User: The target is a phage tail protein.

Target sequence: MLLDSVELGDQLEWVDEFTWDAVAQEQERSLGGQLLVQEGLKIHGRPITLRSGGGEWTPLSVVRQLEVLRDQRLRVMPLVLPDGREFTVIFNRAEGSPLEAEPLFRSVLPQPDDDYLITVRLITVAPPPPTTP

Starting antibody Fv, numbered sequentially along each chain: VH: DVQLQESGPSLVKPSQTLSLTCSVTGDSKKYGLWSWIRKFPGNRLEYMGYVSNSGNTLYNPSLKSRISITRDTSKNQYYLDLNSVTTEDTATYYCANINLKYWGQGTLVTVSA VL: DIVLTQSPATLSVTPGNSVSLSCRASQSVDILLHWYQQKSHESPRLLIKAADVRMSGIPSRFSGSGSGTDFTLSINSVETEDFGMYFCQQTYAFPWTFGGGTKLEIK

Folding the sequences together gives this model.
């Protein structure tokens, strides 16, 4: 799994993969009791929340690389999943911190290869336009 | 593991289009952002841009509208086209993945009249 | 564009001695600075990722340090196989840029 220049483990779980609804719907009742429905397609903005699933751990060195990406404003990043699906994403900040990390074992002096459990919150955006002559 | 190999002409005339092919073998889906890098005489490296497996591109602004990177997923190949070349485009051209973990062997392209 | 300035341009060393190679960025790249080795007639090889993370298969005599604008690649007890070009690269801001390189040669 690849997020920008950072290689992530292949076992991070896309916890909201199957909760996305691409169709926005509004429902109302008329004065005569008829159901009025309005629908539209959601253009981008699909959440992609990646979480350690209990069988995969992330080295501190990778967590620190993710922190650098997180601290950049509106960094548009390619995300490549292990099955080959690709998305263009930014960090999703709407629900608090877009990167959470917790050590598997607490240490007084954390080392770069120490294991962490992580949550990475992303949201899809329009890909950058291609440059043409 | 992934293996890359560049192919194309070694000599191109000024004002022509430089066209190179990168052939990829192995499990390429995991390493999907396919890059071109060039090394000028004097050991200066330039990151030119990439194409994704889905066809999305990002190009170095220094190359502006001269560069095009495309792919053919049925052949597991991706391509560099550089338009309107000059002698300043003489370099060794490499294809690589976005992490620059896997590199092709490089191909020298000379632009001369 | 972020300019990476490597120094010295050439470094002559007797095998067995230790060396340090410098890379300075025109603005902060935090830890997103990477080191490559390129031997004669070979492709570049990624040695160090994210300032100080040694890639798998890279000998422990290679180490990286630094953050922000000042970075160092250290080679303890240089071996004859280590001679060649060394480049730094940043991935903090696009376009990604490389340093001008340091040539490590036998004294």
């Amino acid at each position: 799994m690849l997020l920008d220049s950072v290689e992530l483990g292949d076992q991070l779980e896309w916890v909201d993969e199957f909760t996305w609804d691409a169709v926005a719907q509004e429902q109302e009742r008329s004065l005569g009791g008829q159901l009025l429905v309005q629908e539209g397609l959601k253009i981008h903005g699909r959440p992609i929340t990646l979480r350690s699933g209990g069988g995969e751990w992330t080295p501190l060195s990778v967590v620190r690389q993710l922190e650098v990406l997180r601290d950049q404003r509106l960094r548009v990043m390619p995300l490549v999943l292990p099955d080959g699906r690709e998305f263009t994403v930014i960090f999703n900040r709407a629900e608090g911190s877009p990167l959470e990390a917790e050590p598997l074992f607490r240490s007084v002096l954390p080392q770069p290869d120490d294991d962490y459990l992580i949550t990475v919150r992303l949201i899809t955006v329009a890909p950058p336009p291609p440059t043409t002559p | 593991d992934v293996q890359l190999q560049e192919s194309g002409p070694s000599l191109v005339k000024p004002s022509q289009t430089l066209s190179l092919t990168c052939s990829v073998t192995g499990d390429s889906k995991k390493y999907g952002l396919w890059s071109w890098i060039r090394k000028f005489p004097g050991n200066r490296l330039e990151y030119m841009g990439y194409v994704s497996n889905s066809g999305n591109t990002l190009y170095n602004p220094s190359l502006k509208s001269r560069i095009s990177i495309t792919r053919d997923t049925s052949k597991n190949q991706y391509y560099l086209d550089l338009n309107s070349v000059t002698t300043e485009d003489t370099a060794t051209y490499y294809c690589a993945n976005i992490n620059l973990k896997y590199w092709g062997q490089g191909t020298l392209v000379t632009v001369s009249a | 564009d972020i300019v990476l300035t490597q120094s010295p341009a050439t470094l002559s060393v007797t095998p067995g001695n230790s060396v340090s190679l410098s890379c300075r960025a025109s603005q902060s790249v935090d830890i997103l600075l990477h080191w490559y080795q390129q031997k004669s007639h070979e492709s570049p090889r990624l040695l160090i990722k994210a300032a100080d993370v040694r890639m798998s298969g890279i000998p422990s005599r290679f180490s990286g340090s630094g953050s922000g604008t000042d970075f160092t690649l250290s080679i303890n007890s240089v071996e004859t196989e280590d001679f060649g070009m060394y480049f730094c690269q940043q991935t903090y801001a696009f376009p990604w840029t490389f340093g001008g390189g340091t040539k490590l040669e036998i004294k």

Every effect on binding discussed here, like every structure, is computed rather than measured.

The first candidate is VH N99R/K101N with VL K49T. VH N99 grazes the target's L2, D4, S5 and E7, VH K101 salt-bridges to E7, and VL K49 hydrogen-bonds to the S5 backbone. Is this a gain-of-binding variant?

Model: No, it is predicted to lose a great deal of binding. No reliable pose emerges, so its contacts are unknown. Losing both lysines plausibly loosens the hold on the target's N-terminal stretch.

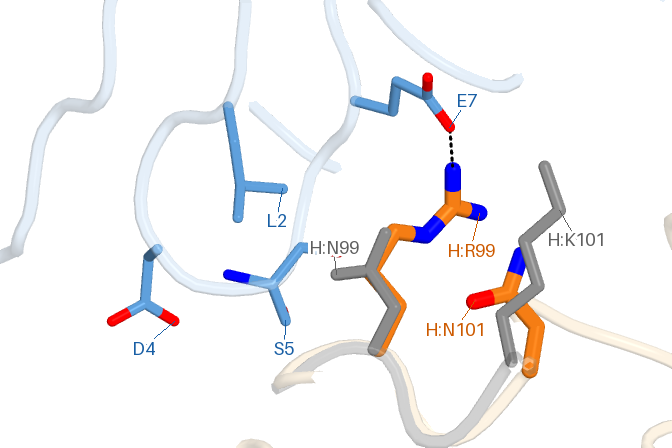
VH N99R/K101N near target L2, D4, S5 and E7, with old side chains gray, new ones orange and target residues blue. Each close-up shows one of several predicted models, with close polar atoms joined by dashes; the description keeps to bonds found in a majority of the models.

User: Next is VH Y31R/N99E with VL I31S. VH Y31 has no steady contact, VH N99 only light ones, and VL I31 rests against the target's helical R64, Q65 and V68. Is this a downgrade from the incumbent?

Model: Yes, a large predicted downgrade, with no dependable pose. Serine may cover the helix poorly, and glutamate could be repelled by the target's D4 and E7.

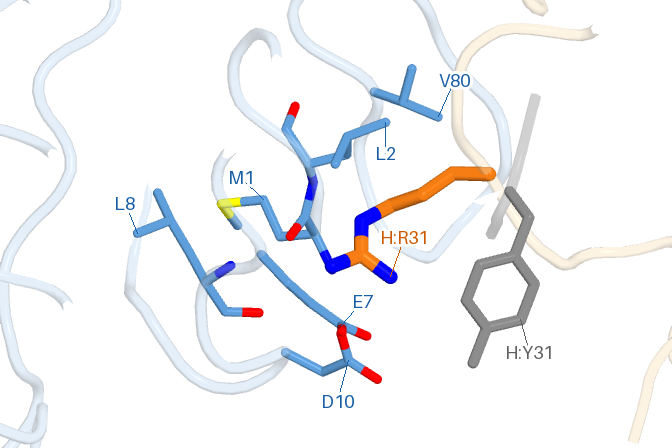
VH Y31R, overlaid on the earlier pose, near target L2, E7, D10 and V80.

User: VL A50 touches target Q65, while VL Y92 lies against V68 and Q72 and makes backbone hydrogen bonds to Q72 and R75. How would VL A50N/Y92R, with VH N99F at that lightly touching position, change the interaction?

Model: It would weaken it sharply in the prediction, leaving the pose uncertain. Arginine may be a poor replacement for a flat ring beside the target's positive R75, although any of the substitutions could contribute.

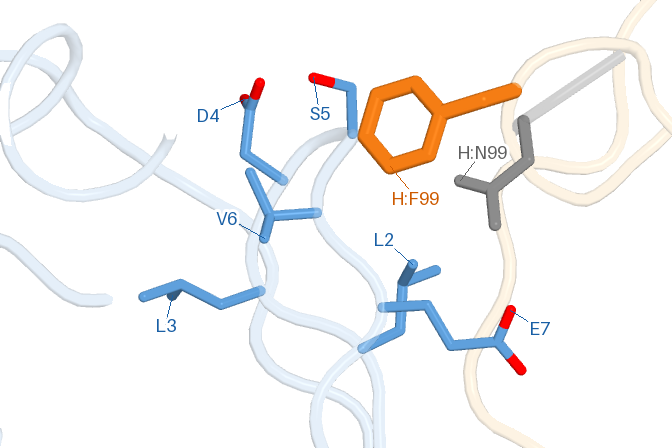
VH N99F, overlaid on the earlier pose, near target L2, D4, S5 and E7.

User: Characterise the effect of VH G32F with VL I31T/Y92K. VH G32 skims target E86, and both VL residues cover V68.

Model: Strongly unfavourable: predicted binding suffers, and no trustworthy pose appears. Making both partners of target V68 more polar probably erodes a hydrophobic patch, and phenylalanine may not fit where glycine sits.

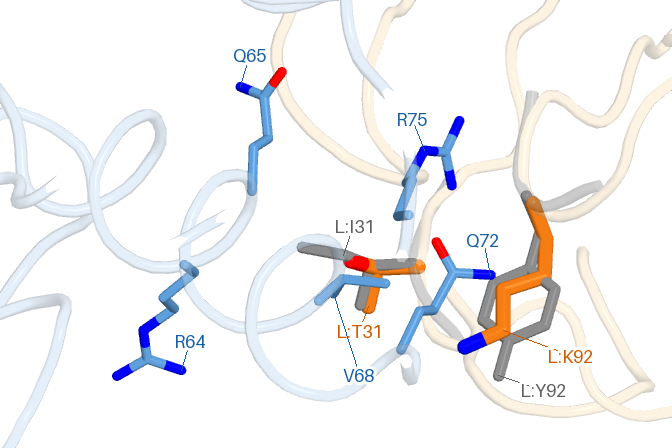
VL I31T/Y92K, overlaid on the earlier pose, near target R64, Q65, V68, Q72 and R75.

User: Report the expected outcome of VH N99S with VL A50I/Y92E. The old residues meet the target's N-terminal stretch, Q65 and the V68–R75 region, respectively.

Model: Likely much impaired, with the pose unresolved. Candidates with either charge at VL 92 fare badly, suggesting that the missing ring matters more than the charge, though none changes that position alone.

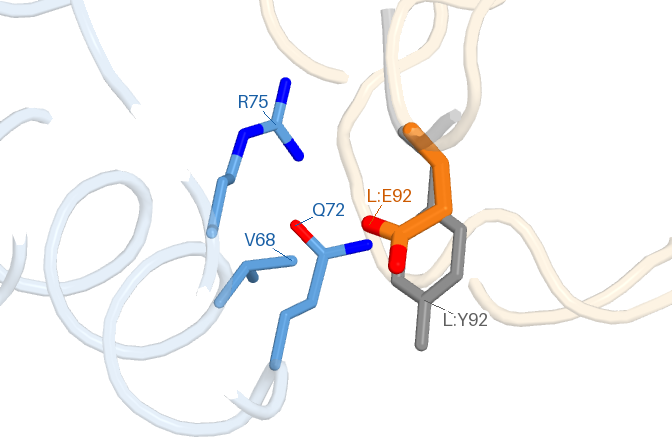
VL Y92E, overlaid on the earlier pose, near target V68, Q72 and R75.

User: VH S52 hydrogen-bonds to target E86, VL L32 lies against Q65 and V68, and VL T91 touches S5 and makes a backbone hydrogen bond with R75. After VH S52N with VL L32S/T91D, how well does the antibody bind?

Model: Probably far less well, and the prediction cannot place it reliably. Serine offers the helix less nonpolar surface than leucine, and asparagine may not reproduce the short hydroxyl link to target E86.

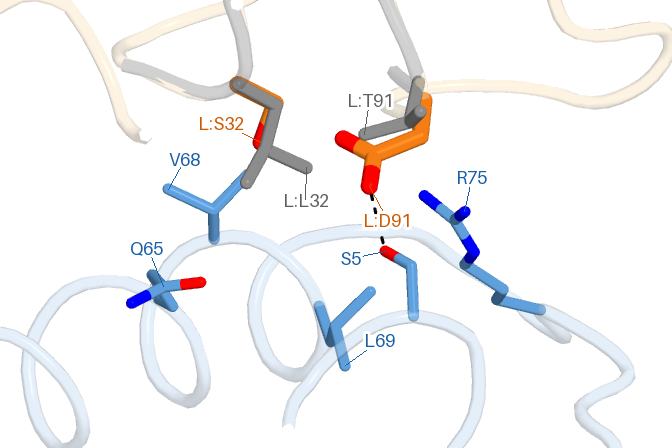
VL L32S/T91D near target S5, Q65, V68 and R75.

User: Is VH Y31H/G32L/Y50F a gain-of-binding variant? VH Y31 lacks a steady partner, VH G32 brushes target E86, and VH Y50 brushes P78.

Model: No, the predicted loss is large, and no convincing pose forms. Such faint contacts do not explain it. One possibility is that CDR-H1 needs glycine's small size or flexibility at VH 32.

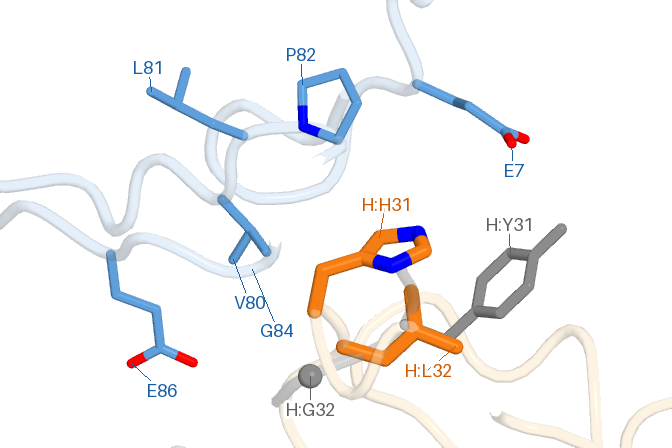
VH Y31H/G32L, overlaid on the earlier pose, near target E7, V80, G84 and E86.

User: Is VH S54E/T57L/Y59F, in CDR-H2, a downgrade? VH S54 hydrogen-bonds to target E86 through backbone and side chain, VH T57 grazes P128 and P130, and VH Y59 rests on T131.

Model: No, it is a predicted upgrade and becomes the incumbent. VH L57 and F59 both settle against target P130, with F59 adding a backbone-to-backbone hydrogen bond to it. VH E54 lies against E86 and maintains hydrogen bonding despite their like charges, and VH Y31 gains a hydrogen bond to E7. Nonpolar side chains plausibly suit the target's proline-rich tail, but the credit belongs to the set.

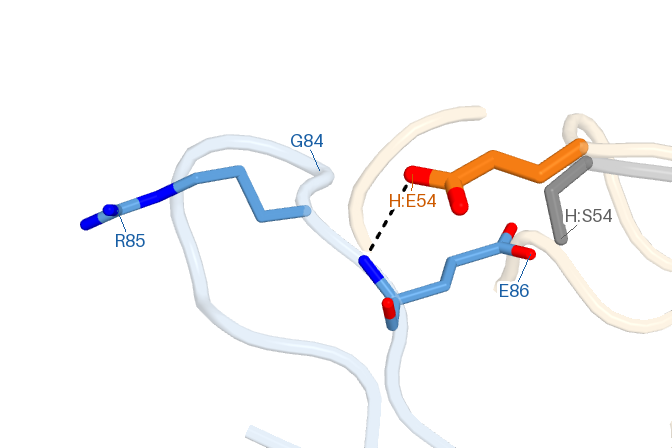
VH S54E near target G84, R85 and E86.

User: How would VH Y31W/S52N/L57I change the interaction? VH Y31 now hydrogen-bonds to target E7, VH S52 does so to E86, and VH L57 covers P130.

Model: It is expected to weaken it greatly, and the pose is in doubt. Removing two hydroxyls that serve target glutamates is a plausible cause, and isoleucine's different branching may fit P130 less well.

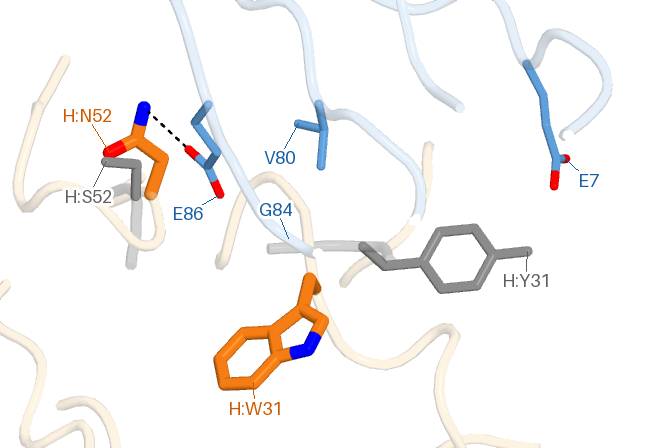
VH Y31W/S52N near target E7, V80, G84 and E86.

User: Characterise the effect of VH K30Y with VL L32T/W96H. In the incumbent, VH K30 salt-bridges to target D10, VL L32 meets Q65 and V68, and VL W96 skims D4 and R75.

Model: Very unfavourable for predicted binding. VH Y30 and VL H96 find no steady partner, and VL T32 keeps only target V68. The lost salt bridge and thinner helix coverage probably both count.

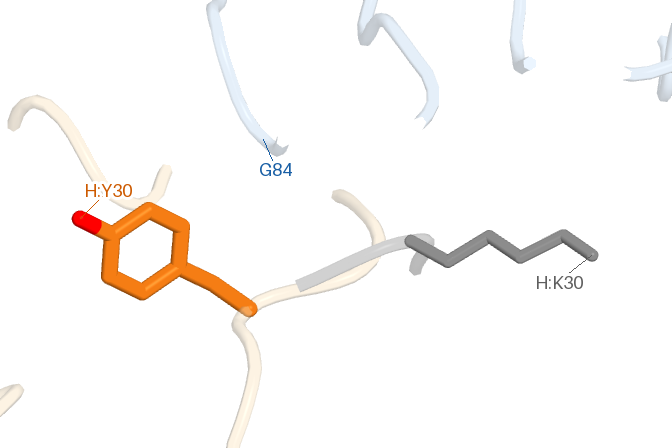
VH K30Y near target G84, with the earlier binder overlaid on the new pose.

User: Report the expected outcome of VH G32R with VL L32K/A50T. VH G32 lightly touches target V80 and E86, VL L32 contacts Q65 and V68, and VL A50 contacts Q65.

Model: Likely severely impaired, without a reliable pose. Lysine, like serine and threonine, seems a poor partner for the hydrophobic target V68. Larger residues at VH 32 and VL 50 may also cause crowding.

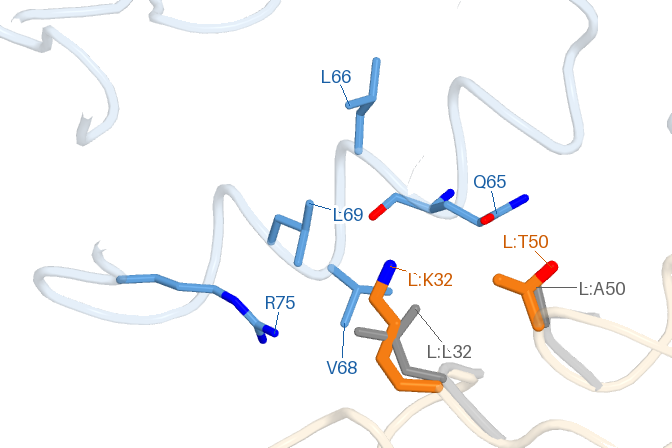
VL L32K/A50T, overlaid on the earlier pose, near target Q65, V68, L69 and R75.

User: After VH L33N/N53D with VL V53I, how well does it bind? VH L33 lies on target P78 and V80, VH N53 makes a backbone hydrogen bond with E86, and VL V53 grazes S61.

Model: Much less well, the prediction suggests, with no settled pose. Asparagine probably mismatches the nonpolar P78 and V80, while aspartate brings another negative charge toward target E86.

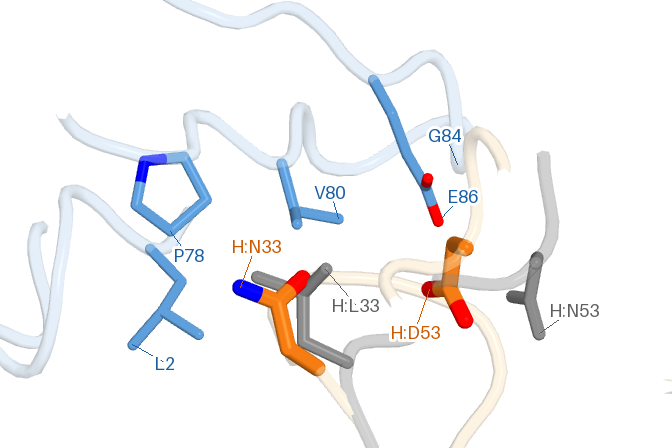
VH L33N/N53D, overlaid on the earlier pose, near target P78, V80 and E86.

User: Is VH K29R/I98Y/N99I a gain-of-binding variant? VH K29 brushes target V80, D83 and G84, VH I98 brushes L2, D4 and P78, and VH N99 sits against S5.

Model: Yes, it gains predicted binding and becomes the incumbent. VH Y98 rests firmly against target D4 and P78, VH I99 spans S5 and E7, and VH R29 stays peripheral, also grazing P82. A snugger CDR-H3 seems to outweigh losing the contacts of VH Y31 with E7 and VH L33 with V80, though no substitution is isolated.

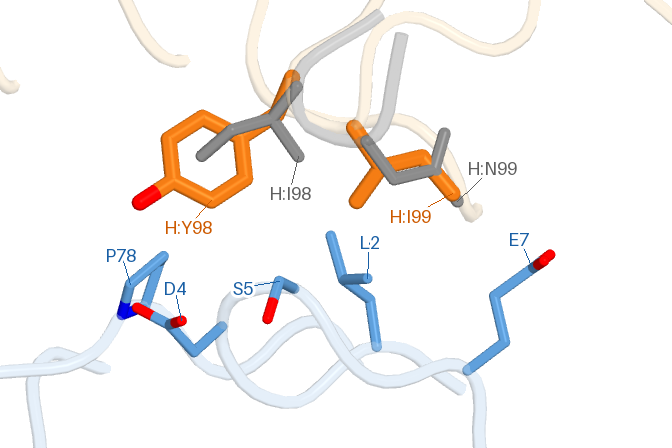
VH I98Y/N99I near target L2, D4, S5, E7 and P78.

User: Is VH R29M/Y31I/F59Y a downgrade? VH R29 skims target V80 and P82–G84, VH Y31 again has no steady contact, and VH F59 lies against P130 with a backbone hydrogen bond.

Model: Yes, a predicted downgrade. VH Y59 retains both interactions with target P130, VH M29 grazes P82 and D83, and VH I31 has no steady partner. These contacts offer little explanation.

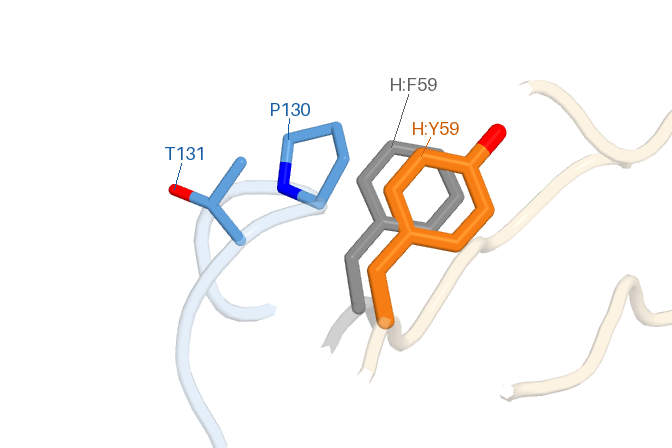
VH F59Y near target P130 and T131.

User: How would VH R29M/L58F with VL F94W change the interaction? VH R29 is peripheral, VH L58 brushes target P129, P130, T132 and P133, and VL F94 rests on P133.

Model: It likely wouldn't change predicted binding, so the incumbent stays. VH F58 lies against target P128, T132 and P133, VL W94 keeps P133, and VH M29 has no steady contact. VH Y98 also picks up L2, VL L32 picks up Q65, and VL T91 picks up S5. The extra contacts bring no net benefit, perhaps because a flexible tail is costly to pin down.

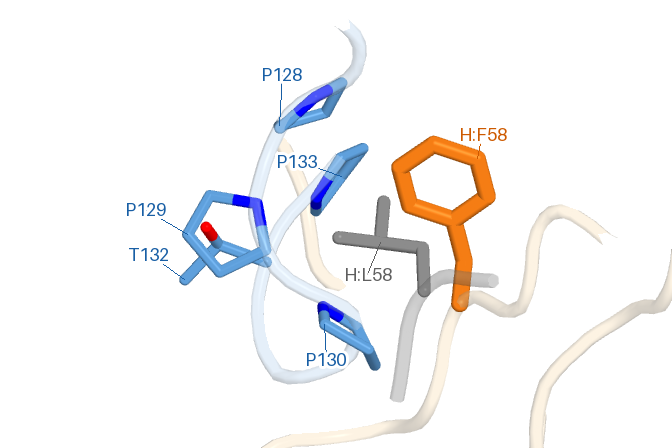
VH L58F near target P128, P129, P130, T132 and P133.

User: Characterise the effect of VH S52Y/E54R/I99F. VH S52 hydrogen-bonds to target E86, VH E54 lies against it, and VH I99 covers S5 and E7.

Model: Strongly unfavourable: predicted binding suffers. VH Y52 trades the hydrogen bond for contact with target P78 and T88, VH R54 only skims E86, and VH F99 meets L2 and S5. VH N53 gains a hydrogen bond to T88 and VH R71 a salt bridge to E86, but VH F59 loses its backbone bond to P130 and VH K64 leaves T131. The added bulk may shift CDR-H2 at the expense of its hold on the tail.

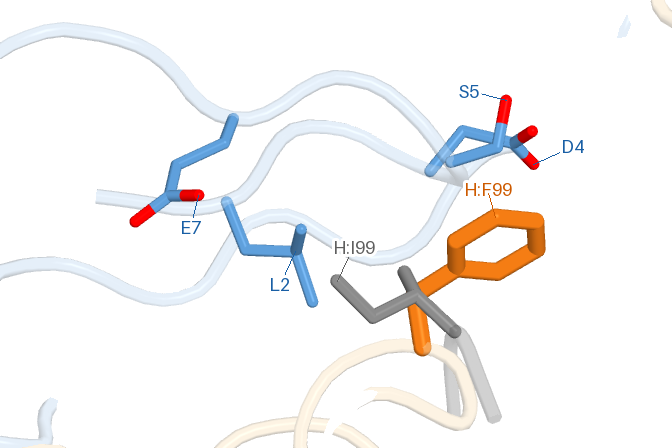
VH I99F near target L2, D4, S5 and E7.

User: Which design is best overall, and what does this target want?

Model: The best carries VH K29R/S54E/T57L/Y59F/I98Y/N99I with VL unchanged. It has a confidently modelled interface and is predicted to bind far better than the start.

Final sequence: VH: DVQLQESGPSLVKPSQTLSLTCSVTGDSRKYGLWSWIRKFPGNRLEYMGYVSNEGNLLFNPSLKSRISITRDTSKNQYYLDLNSVTTEDTATYYCANYILKYWGQGTLVTVSA VL: DIVLTQSPATLSVTPGNSVSLSCRASQSVDILLHWYQQKSHESPRLLIKAADVRMSGIPSRFSGSGSGTDFTLSINSVETEDFGMYFCQQTYAFPWTFGGGTKLEIK

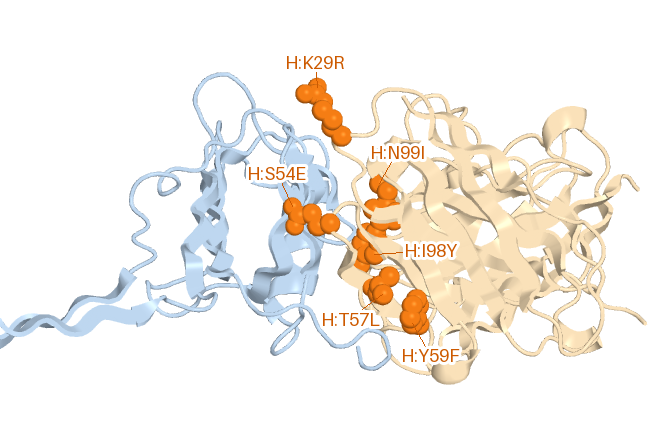
The whole final complex, with the target pale blue, the binder pale orange and side chains that differ from the start as orange spheres.

Every candidate combines substitutions, so preferences at single positions are inferences. On VH, the predictions favour lysines at 30 and 101 for target D10 and E7, tyrosine at 98 against D4 and P78, and isoleucine at 99 across S5 and E7. They favour leucine at 33 on P78, a small hydroxyl at 52 with the backbone of 53 for E86, and nonpolar L57 and F59 against P130. Glutamate at VH 54 is tolerated beside E86.

On VL, they favour nonpolar I31 and L32 and aromatic Y92 around target V68, a small residue at 50 by Q65, K49 for the S5 backbone, and the backbone bonds from T91 to R75 and from Y92 to Q72 and R75.

They argue against enlarging VH G32 or S52, removing those lysines, or putting polar or charged replacements at VL 31, 32 or 92. Larger rings against the target's tail offer no clear predicted gain.